# Designing a minibinder against a Streptomyces UTRA domain

The target is a UTRA domain-containing protein from an unclassified Streptomyces. UTRA domains are best known as the small-molecule-sensing part of many bacterial transcription regulators. The binder is an 81-residue minibinder. A structure prediction model supplied every pose and judged every sequence change here; nothing was measured in a laboratory.

Target sequence: ARERYATAVRTGRLYAGHEYAEIVGAQMLPAPEEVATALGVAPGDPVARRHRVNHDRDVPTATSWSWFTADVAAAAPGLLRHHRVREGTTRYVELATGRHAHTGRDWWTARLATEEERELLRLDAPAAVAEVRHLAYDTEGRALAYEVGISPAGRWTRTDEYPLGS

Starting binder: MDKESLEIMFALLDLLAFLVVARAKTEQRLEKARKNGGSEELIKALEERIKIIEEKEDKVRAMQREVQENSGGSGFAFLFN

Co-folded model of the target and the binder:
Amino acid sequence: ARERYATAVRTGRLYAGHEYAEIVGAQMLPAPEEVATALGVAPGDPVARRHRVNHDRDVPTATSWSWFTADVAAAAPGLLRHHRVREGTTRYVELATGRHAHTGRDWWTARLATEEERELLRLDAPAAVAEVRHLAYDTEGRALAYEVGISPAGRWTRTDEYPLGS
Amino acid sequence: MDKESLEIMFALLDLLAFLVVARAKTEQRLEKARKNGGSEELIKALEERIKIIEEKEDKVRAMQREVQENSGGSGFAFLFN
Repeated sequence: ARERYATAVRTGRLYAGHEYAEIVGAQMLPAPEEVATALGVAPGDPVARRHRVNHDRDVPTATSWSWFTADVAAAAPGLLRHHRVREGTTRYVELATGRHAHTGRDWWTARLATEEERELLRLDAPAAVAEVRHLAYDTEGRALAYEVGISPAGRWTRTDEYPLGS
Repeated sequence: MDKESLEIMFALLDLLAFLVVARAKTEQRLEKARKNGGSEELIKALEERIKIIEEKEDKVRAMQREVQENSGGSGFAFLFN
């Protein structure tokens, strides 16, 4: 089920030789209001943000932002590095925190791409994107991560069968 | 979300994507008609078309919410590894 959600926004296979993910930003930031609400922290509280662009044969296929609470980032400092983590983000966070992702909620829509998204994804206006927001909860029902993924309309694929951590 | 629900969601996303682009293009035609002295009849027709597209967008979004709510909670994991 989880892989099916990831397929809607990722559009590619993470392990194929012609595919790659680039971490284009990873830093602590004051939480924007939407992120604070999603994570259950106060606006302005420090949170880690991780910004990714996926490519297939040098064509960008998706961009995403992942947000983590300060305590998760402290336990999992690899989230602030500008490269992919070896175990995959889910496994790495679970190993580092001892918390296990248990449930999630998704919100899906399509809309016109912003100018920034068109630049990141090399789209001519007007262009539509799929937007997926995902909130992951641990076994105690506490938010672990909030994620927003953007992919061009018509380019999303159903590759949700790739293994975790690849 | 099970496979059938995900397929329905993708179909609704495709339709919504088509509608938002169609609305944007119609808005461009309306802007051009207003600048170039297009007839009142053309301008009103374009305004009505935009409203109809917006209503269709709203219906598709409502269908998406219904699919989401009926699917129940899904498994865990971050969307991006």

The site combines a target helix near the start of the chain (R2, Y5, A6, V9), a strand running from H102 to L112, and a patch around T90, A136 and E147. W108 offers a broad aromatic surface, and A110 a small nonpolar one. In the starting model, the binder's first helix lies along the strand, with L6, M9, F10 and L13 against W108 and L16 against A110. Its C-terminal tail, ending in F78, L79, F80 and N81, reaches the patch.

Each trial changes the incumbent, the best design so far.

## 1. L16K and Q28N

Predicted affinity for the L16K, Q28N variant went down, by a large margin, and the starting design remained the incumbent. Both residues are on the binder's first helix. L16 had rested against the target's A110, while Q28 only grazed P126. The model settled on no trustworthy pose for the variant, so its new contacts can't be read. A likely reason is that lysine brings a charge to a spot where leucine had met a nonpolar surface, though the two mutations weren't separated.

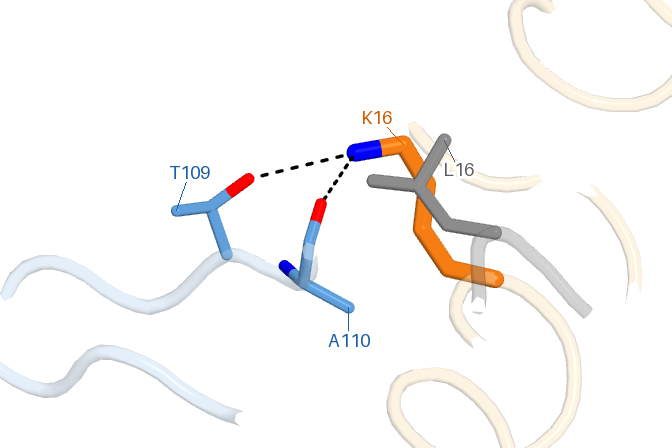
L16K near T109 and A110 of the target, with the old side chain in gray, the new one in orange and the target's residues in blue. Here and below, any dashes link polar atoms that lie close in one sampled model; only those that persist from model to model count as bonds in the text.

## 2. L15E, F18Y and F78P

Introducing L15E, F18Y and F78P into the binder was predicted to increase its affinity for the target, and this triple mutant became the incumbent. L15 and F18, on the first helix, had no steady target contact before or after. F78, in the tail, had touched T90; P78 lay against A101, H102, T103 and A136 in a shifted pose. Elsewhere, the side chain of binder R61 gained a hydrogen bond to the backbone of A110, the backbone of L79 gained one to H134, and F80 reached F68. The reseated tail may explain the gain, but the trial can't divide credit among the three mutations.

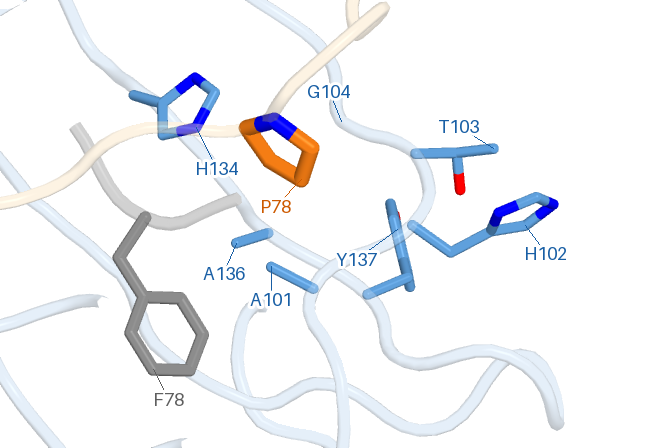
F78P near A101, H102, T103 and A136, with the old binder laid onto the new pose.

## 3. K3P and F76W

The K3P, F76W substitution was predicted to be neutral with respect to affinity for the target, so the incumbent stayed. K3, at the start of the first helix, made no steady contact, and neither did P3. In the tail, F76 had brushed H102, and W76 brushed D106 instead. F10 also picked up a contact with A6. The likely reason for so little change is that neither altered side chain had a firm hold on the target in either model.

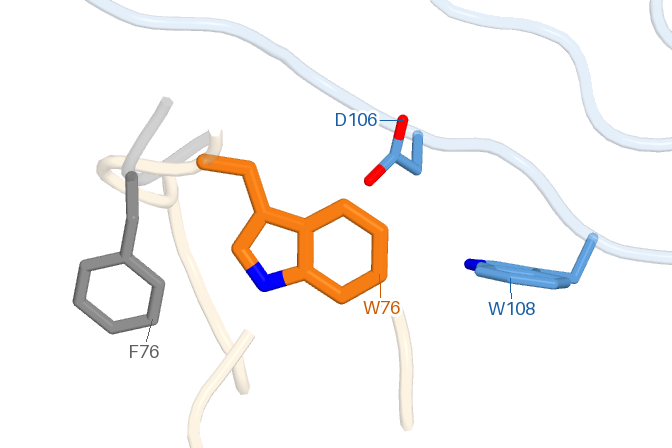
F76W beside D106 and W108 of the target.

## 4. A17Q and N81Y

Scoring A17Q with N81Y suggested poorer binding to the target, and the incumbent was kept. On the first helix, A17 had only skimmed A110, A128 and A153; Q17 lay against those three plus V129 and W156. At the tail's end, N81 had contacted R52 and E147, with hydrogen bonds to E147 and a backbone one to T89. Y81 moved to A1, R4, Y5 and L14, bonding to the backbone of A1 through its side chain and to R52 through its own backbone. Meanwhile P78 lost H102 and T103, and L79 lost its bond to H134. More contact at the mutated residues evidently didn't help, perhaps because the bulkier side chains came with a displaced tail.

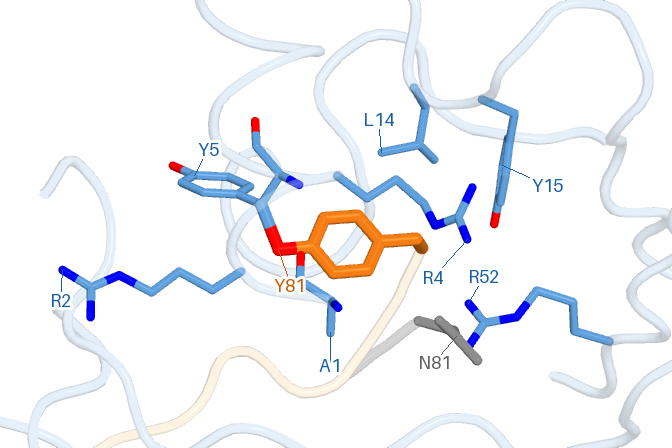
N81Y near A1, R4, Y5, L14 and R52 of the target.

## 5. L6F, L13F and S74E

The binder bearing L6F, L13F and S74E was predicted to stick to the target worse than the incumbent, which therefore stayed. L6 and L13 are on the first helix. L6 had grazed R2 and W108, and F6 turned to A6 and V9. L13 had covered W108, T109 and W156; F13 kept the first two but exchanged W156 for A110, A130 and A153. In the tail, S74 had brushed R2 and G104, and E74 brushed only G104. F76 gained V9, but F10 lost W108. One plausible reading is that the larger phenylalanines crowded F10 off that tryptophan.

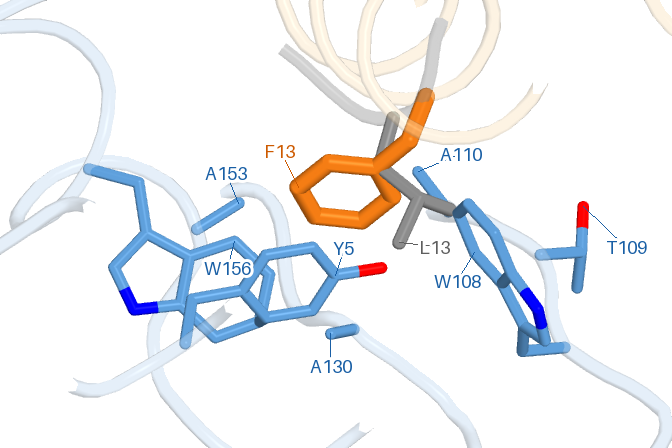
L13F among W108, T109, A110, A130, A153 and W156.

## 6. A24S and F80L

Relative to the incumbent, A24S with F80L made the binder a poorer predicted binder of the target, and neither mutation was carried forward. A24, on the first helix, had touched L112 and P126; S24 kept only L112. In the tail, F80 had filled a pocket lined by F68, T89, T90, V93, A136, L144 and A145, with a backbone hydrogen bond to T90. L80 left all of that for E147. R61 also lost its bond to A110, and P78 lost A101 and H102. Leucine is smaller than phenylalanine and has no ring, so it probably fills the pocket less well.

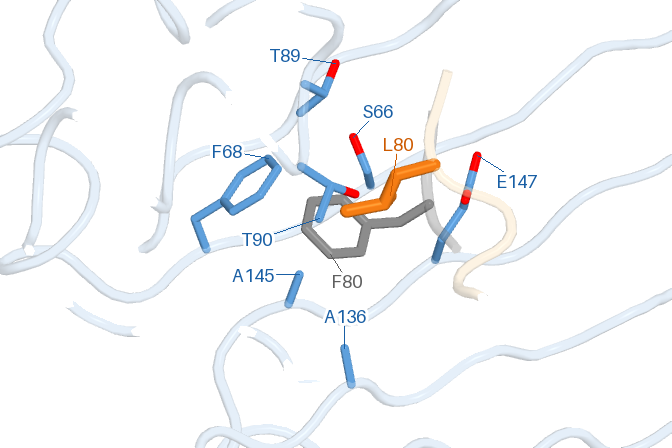
F80L near F68, T89, T90, A136, A145 and E147.

## 7. G75A, F76W and A77G

Predicted affinity for the G75A, F76W, A77G variant stayed the same, and the incumbent was retained. All three residues are in the tail, which moved. A75 gained contacts with A101, H102 and T103 and a backbone hydrogen bond to H134, where G75 had only brushed R2. W76 reached T90, V93, E94, A101, A136, L144 and A145, and hydrogen-bonded to E94. G77 formed a backbone bond to H134. P78, however, gave up A101, H102 and T103. The new contacts may simply have replaced old ones of similar value.

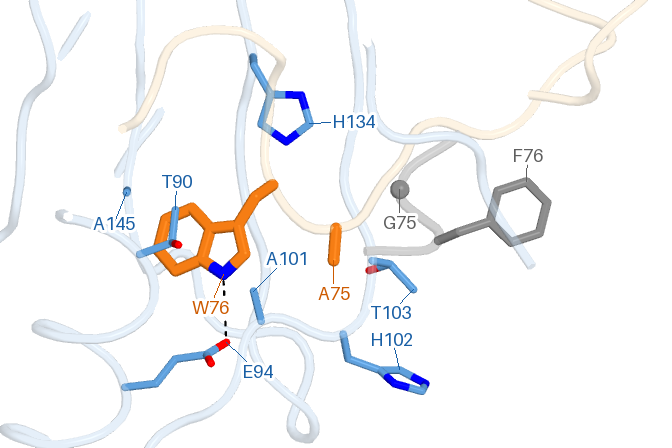
G75A and F76W near T90, E94, A101, H102, T103 and H134, with the old binder laid onto the new pose.

## 8. V20L and G75A

Introducing V20L and G75A into the binder was predicted to increase its affinity for the target, and the pair became part of the incumbent. V20, on the first helix, had touched R111 and L112; L20 touched A110 and R111. In the tail, the backbone of A75 gained a hydrogen bond to D106, and F10 gained A6. There were losses too: R61's bond to A110 and N81's backbone bond to T89. Leucine's extra length may suit the nonpolar surface at A110, but V20L was never tested without G75A.

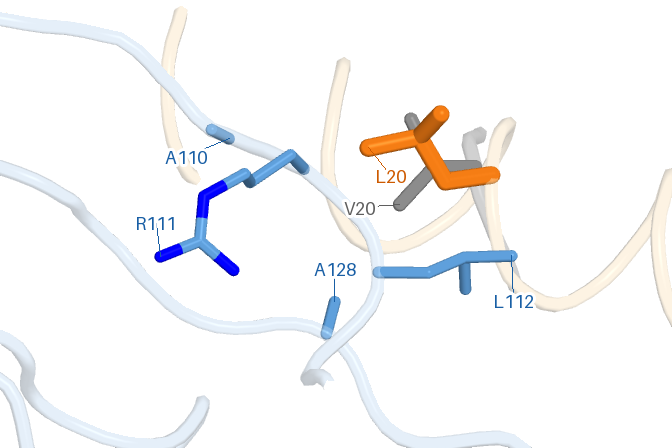
V20L near A110, R111 and L112 of the target.

## 9. A11V, F76I and L79Q

The A11V, F76I, L79Q substitution was predicted to reduce affinity for the target, so the incumbent stood. Position 11, on the first helix, had no steady contact either way. In the tail, F76 had covered V9, D106 and W108, whereas I76 only brushed H102. L79 had rested on T90 and P163 with a backbone hydrogen bond to H134; Q79 merely skimmed T7 and T90. F10 gained W156 and N81 gained G88 and T89, but P78 lost A101, H102 and T103. Polar glutamine is probably a poor stand-in for leucine there, although losing F76's ring could matter as much.

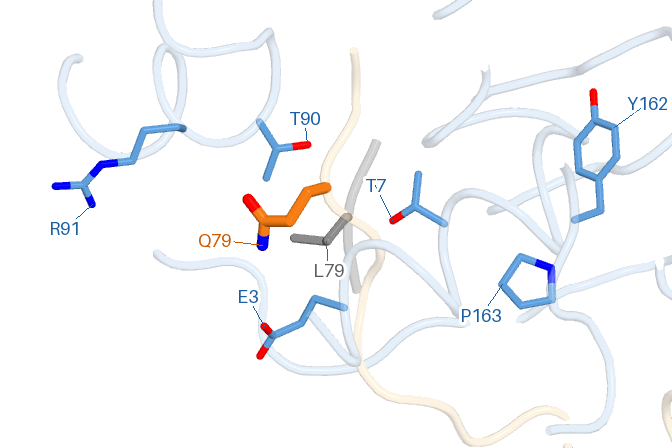
L79Q near T7, T90 and P163 of the target.

## 10. F10Q and L79M

Scoring F10Q with L79M suggested poorer binding to the target, and the incumbent was unchanged. On the first helix, F10 had lain against R2, Y5, A6 and W108; Q10 held nothing steadily. In the tail, M79 swapped T90, P163 and the bond to H134 for contact with E147. N81 gained R84, while P78 again lost A101, H102 and T103. The likely cost is the loss of a large nonpolar ring at position 10, with L79M a possible contributor.

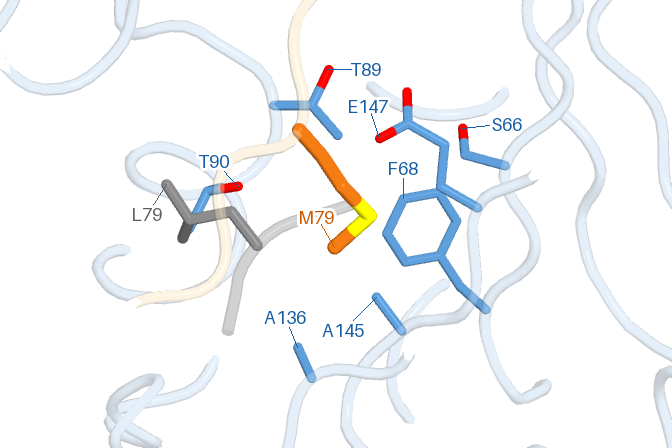
L79M near T90, A136, A145 and E147, with the old binder laid onto the new pose.

## 11. F10L and L20F

The binder bearing F10L and L20F was predicted to stick to the target much worse than the incumbent, which was kept. Both positions are on the first helix: F10 had touched R2, Y5, A6 and W108, and L20 had touched A110 and R111. No reliable pose emerged, so the new contacts are unknown. Exchanging a ring for a smaller chain at one site and adding bulk at the other may have upset the helix's fit, but the contacts can't confirm it.

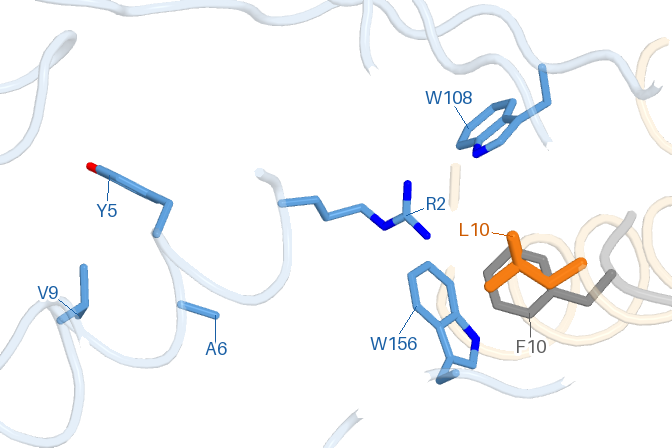
F10L near R2, Y5, A6 and W108 of the target.

## 12. F10Y and L13R

Relative to the incumbent, F10Y with L13R made the binder a far poorer predicted binder of the target, and both were dropped. On the first helix, Y10 lost every steady contact F10 had made. L13 had covered W108, T109 and A110; R13 touched only A130. M1 moved onto W108, and L79's backbone bond switched from H134 to T90, while P78 lost H102 and T103. Arginine's charge is a likely problem where leucine had met W108 and A110, though F10Y came with it.

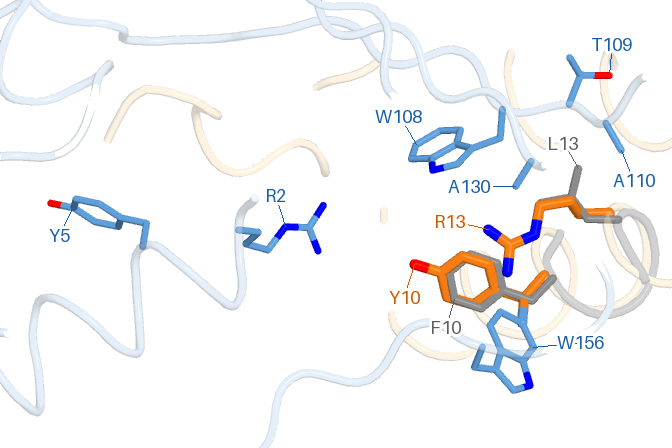
F10Y and L13R near R2, Y5, W108, T109, A110 and A130.

## 13. F10W and R61K

Predicted affinity for the F10W, R61K variant went down, and the incumbent remained. W10, on the first helix, kept R2 but traded Y5, A6 and W108 for A130 and V132. On the second helix, R61 had only skimmed T109 and A110, and K61 had no steady contact. A17 gained A153. Tryptophan is aromatic too, so its larger size may be what displaced it.

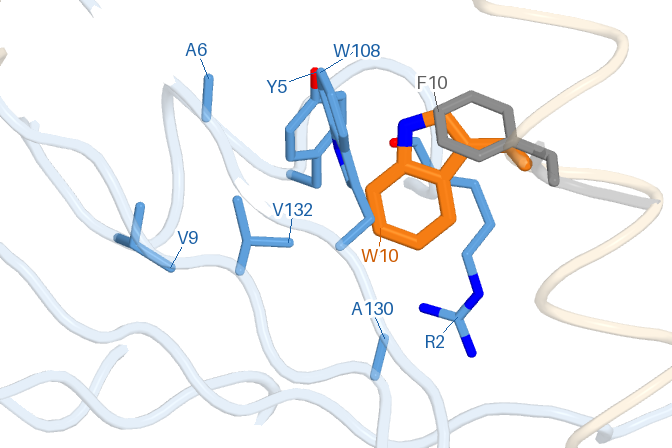
F10W near R2, Y5, A6, W108, A130 and V132.

## 14. F10L, K44R and F76W

Introducing F10L, K44R and F76W into the binder was predicted to decrease its affinity for the target, so the incumbent held. L10, on the first helix, kept A6 and W108 but lost R2 and Y5. Position 44, on the second helix, touched nothing steadily either way. In the tail, W76 lost F76's contacts with V9, D106 and W108, and P78 lost A101, H102 and T103. Leucine's smaller, ringless side chain probably covers less of the site, but the tail's losses are just as visible.

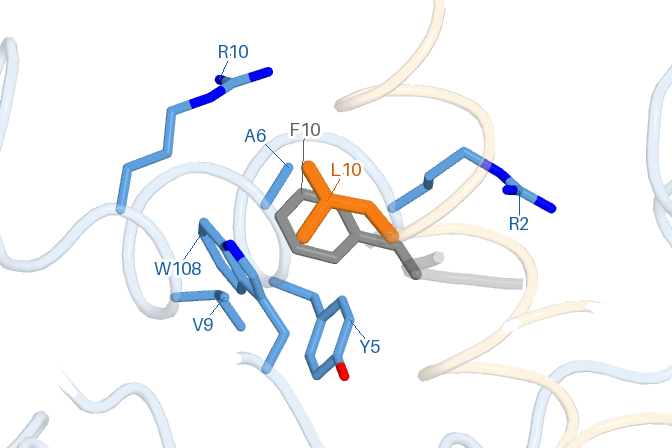
F10L near R2, Y5, A6 and W108 of the target.

## 15. L16Y and F76W

The L16Y, F76W substitution was predicted to reduce affinity for the target, and the incumbent was not replaced. On the first helix, Y16 still touched A110, as L16 had. In the tail, W76 left V9, D106 and W108 for T90, A101 and A136, and P78 lost A101, H102 and T103. A17 gained A153. The bulk of both new side chains may have shifted the pose, but their effects can't be separated.

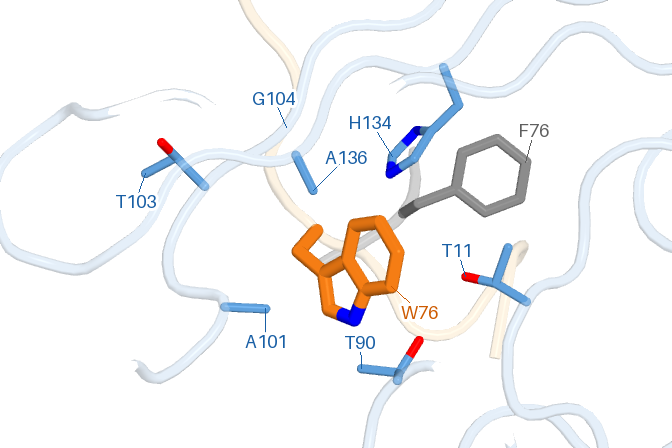
F76W near T90, A101, T103, H134 and A136, with the old binder laid onto the new pose.

## The final design

The best design overall was the one from trial 8, carrying L15E, F18Y, V20L, G75A and F78P. It was predicted to bind better than the starting design.

Final binder: MDKESLEIMFALLDELAYLLVARAKTEQRLEKARKNGGSEELIKALEERIKIIEEKEDKVRAMQREVQENSGGSAFAPLFN

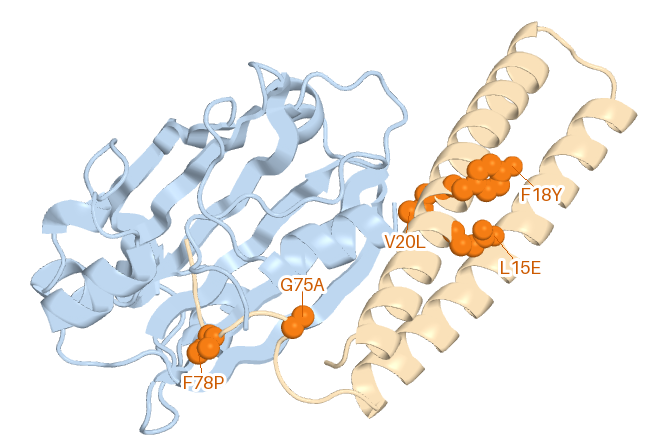
The whole final complex, with the target in pale blue, the binder in pale orange and the side chains that differ from the start as orange spheres.

## What this target wants from a binder

The predictions favor a greasy first helix along the target's strand. Position 10 is the clearest case: phenylalanine covers R2, Y5, A6 and W108, and leucine, glutamine, tyrosine and tryptophan all came out worse, though always with partner mutations. Leucine looks best at 13 and 16, facing W108 and A110. Charge there accompanied the large losses, and aromatic replacements did no better. At 20, leucine was in a winning pair and phenylalanine in a badly losing one.

The tail needs both shape and backbone bonding. F80 suits the pocket around T90 and A136, and L79 suits T90 and P163 while its backbone bonds to H134. Proline at 78 and alanine at 75 each arrived in a favorable combination, so their separate worth is unproven. F76 is best kept in the final design: tryptophan was neutral in earlier backgrounds but appeared only in losing combinations later. N81 also seems worth keeping for its links to R52, S66 and E147.

What to avoid, then, is charge against W108 and A110, extra bulk along the first helix, and changes that pull the tail from its seat. New contacts alone are a weak guide, since several variants gained them and were still predicted to bind less well.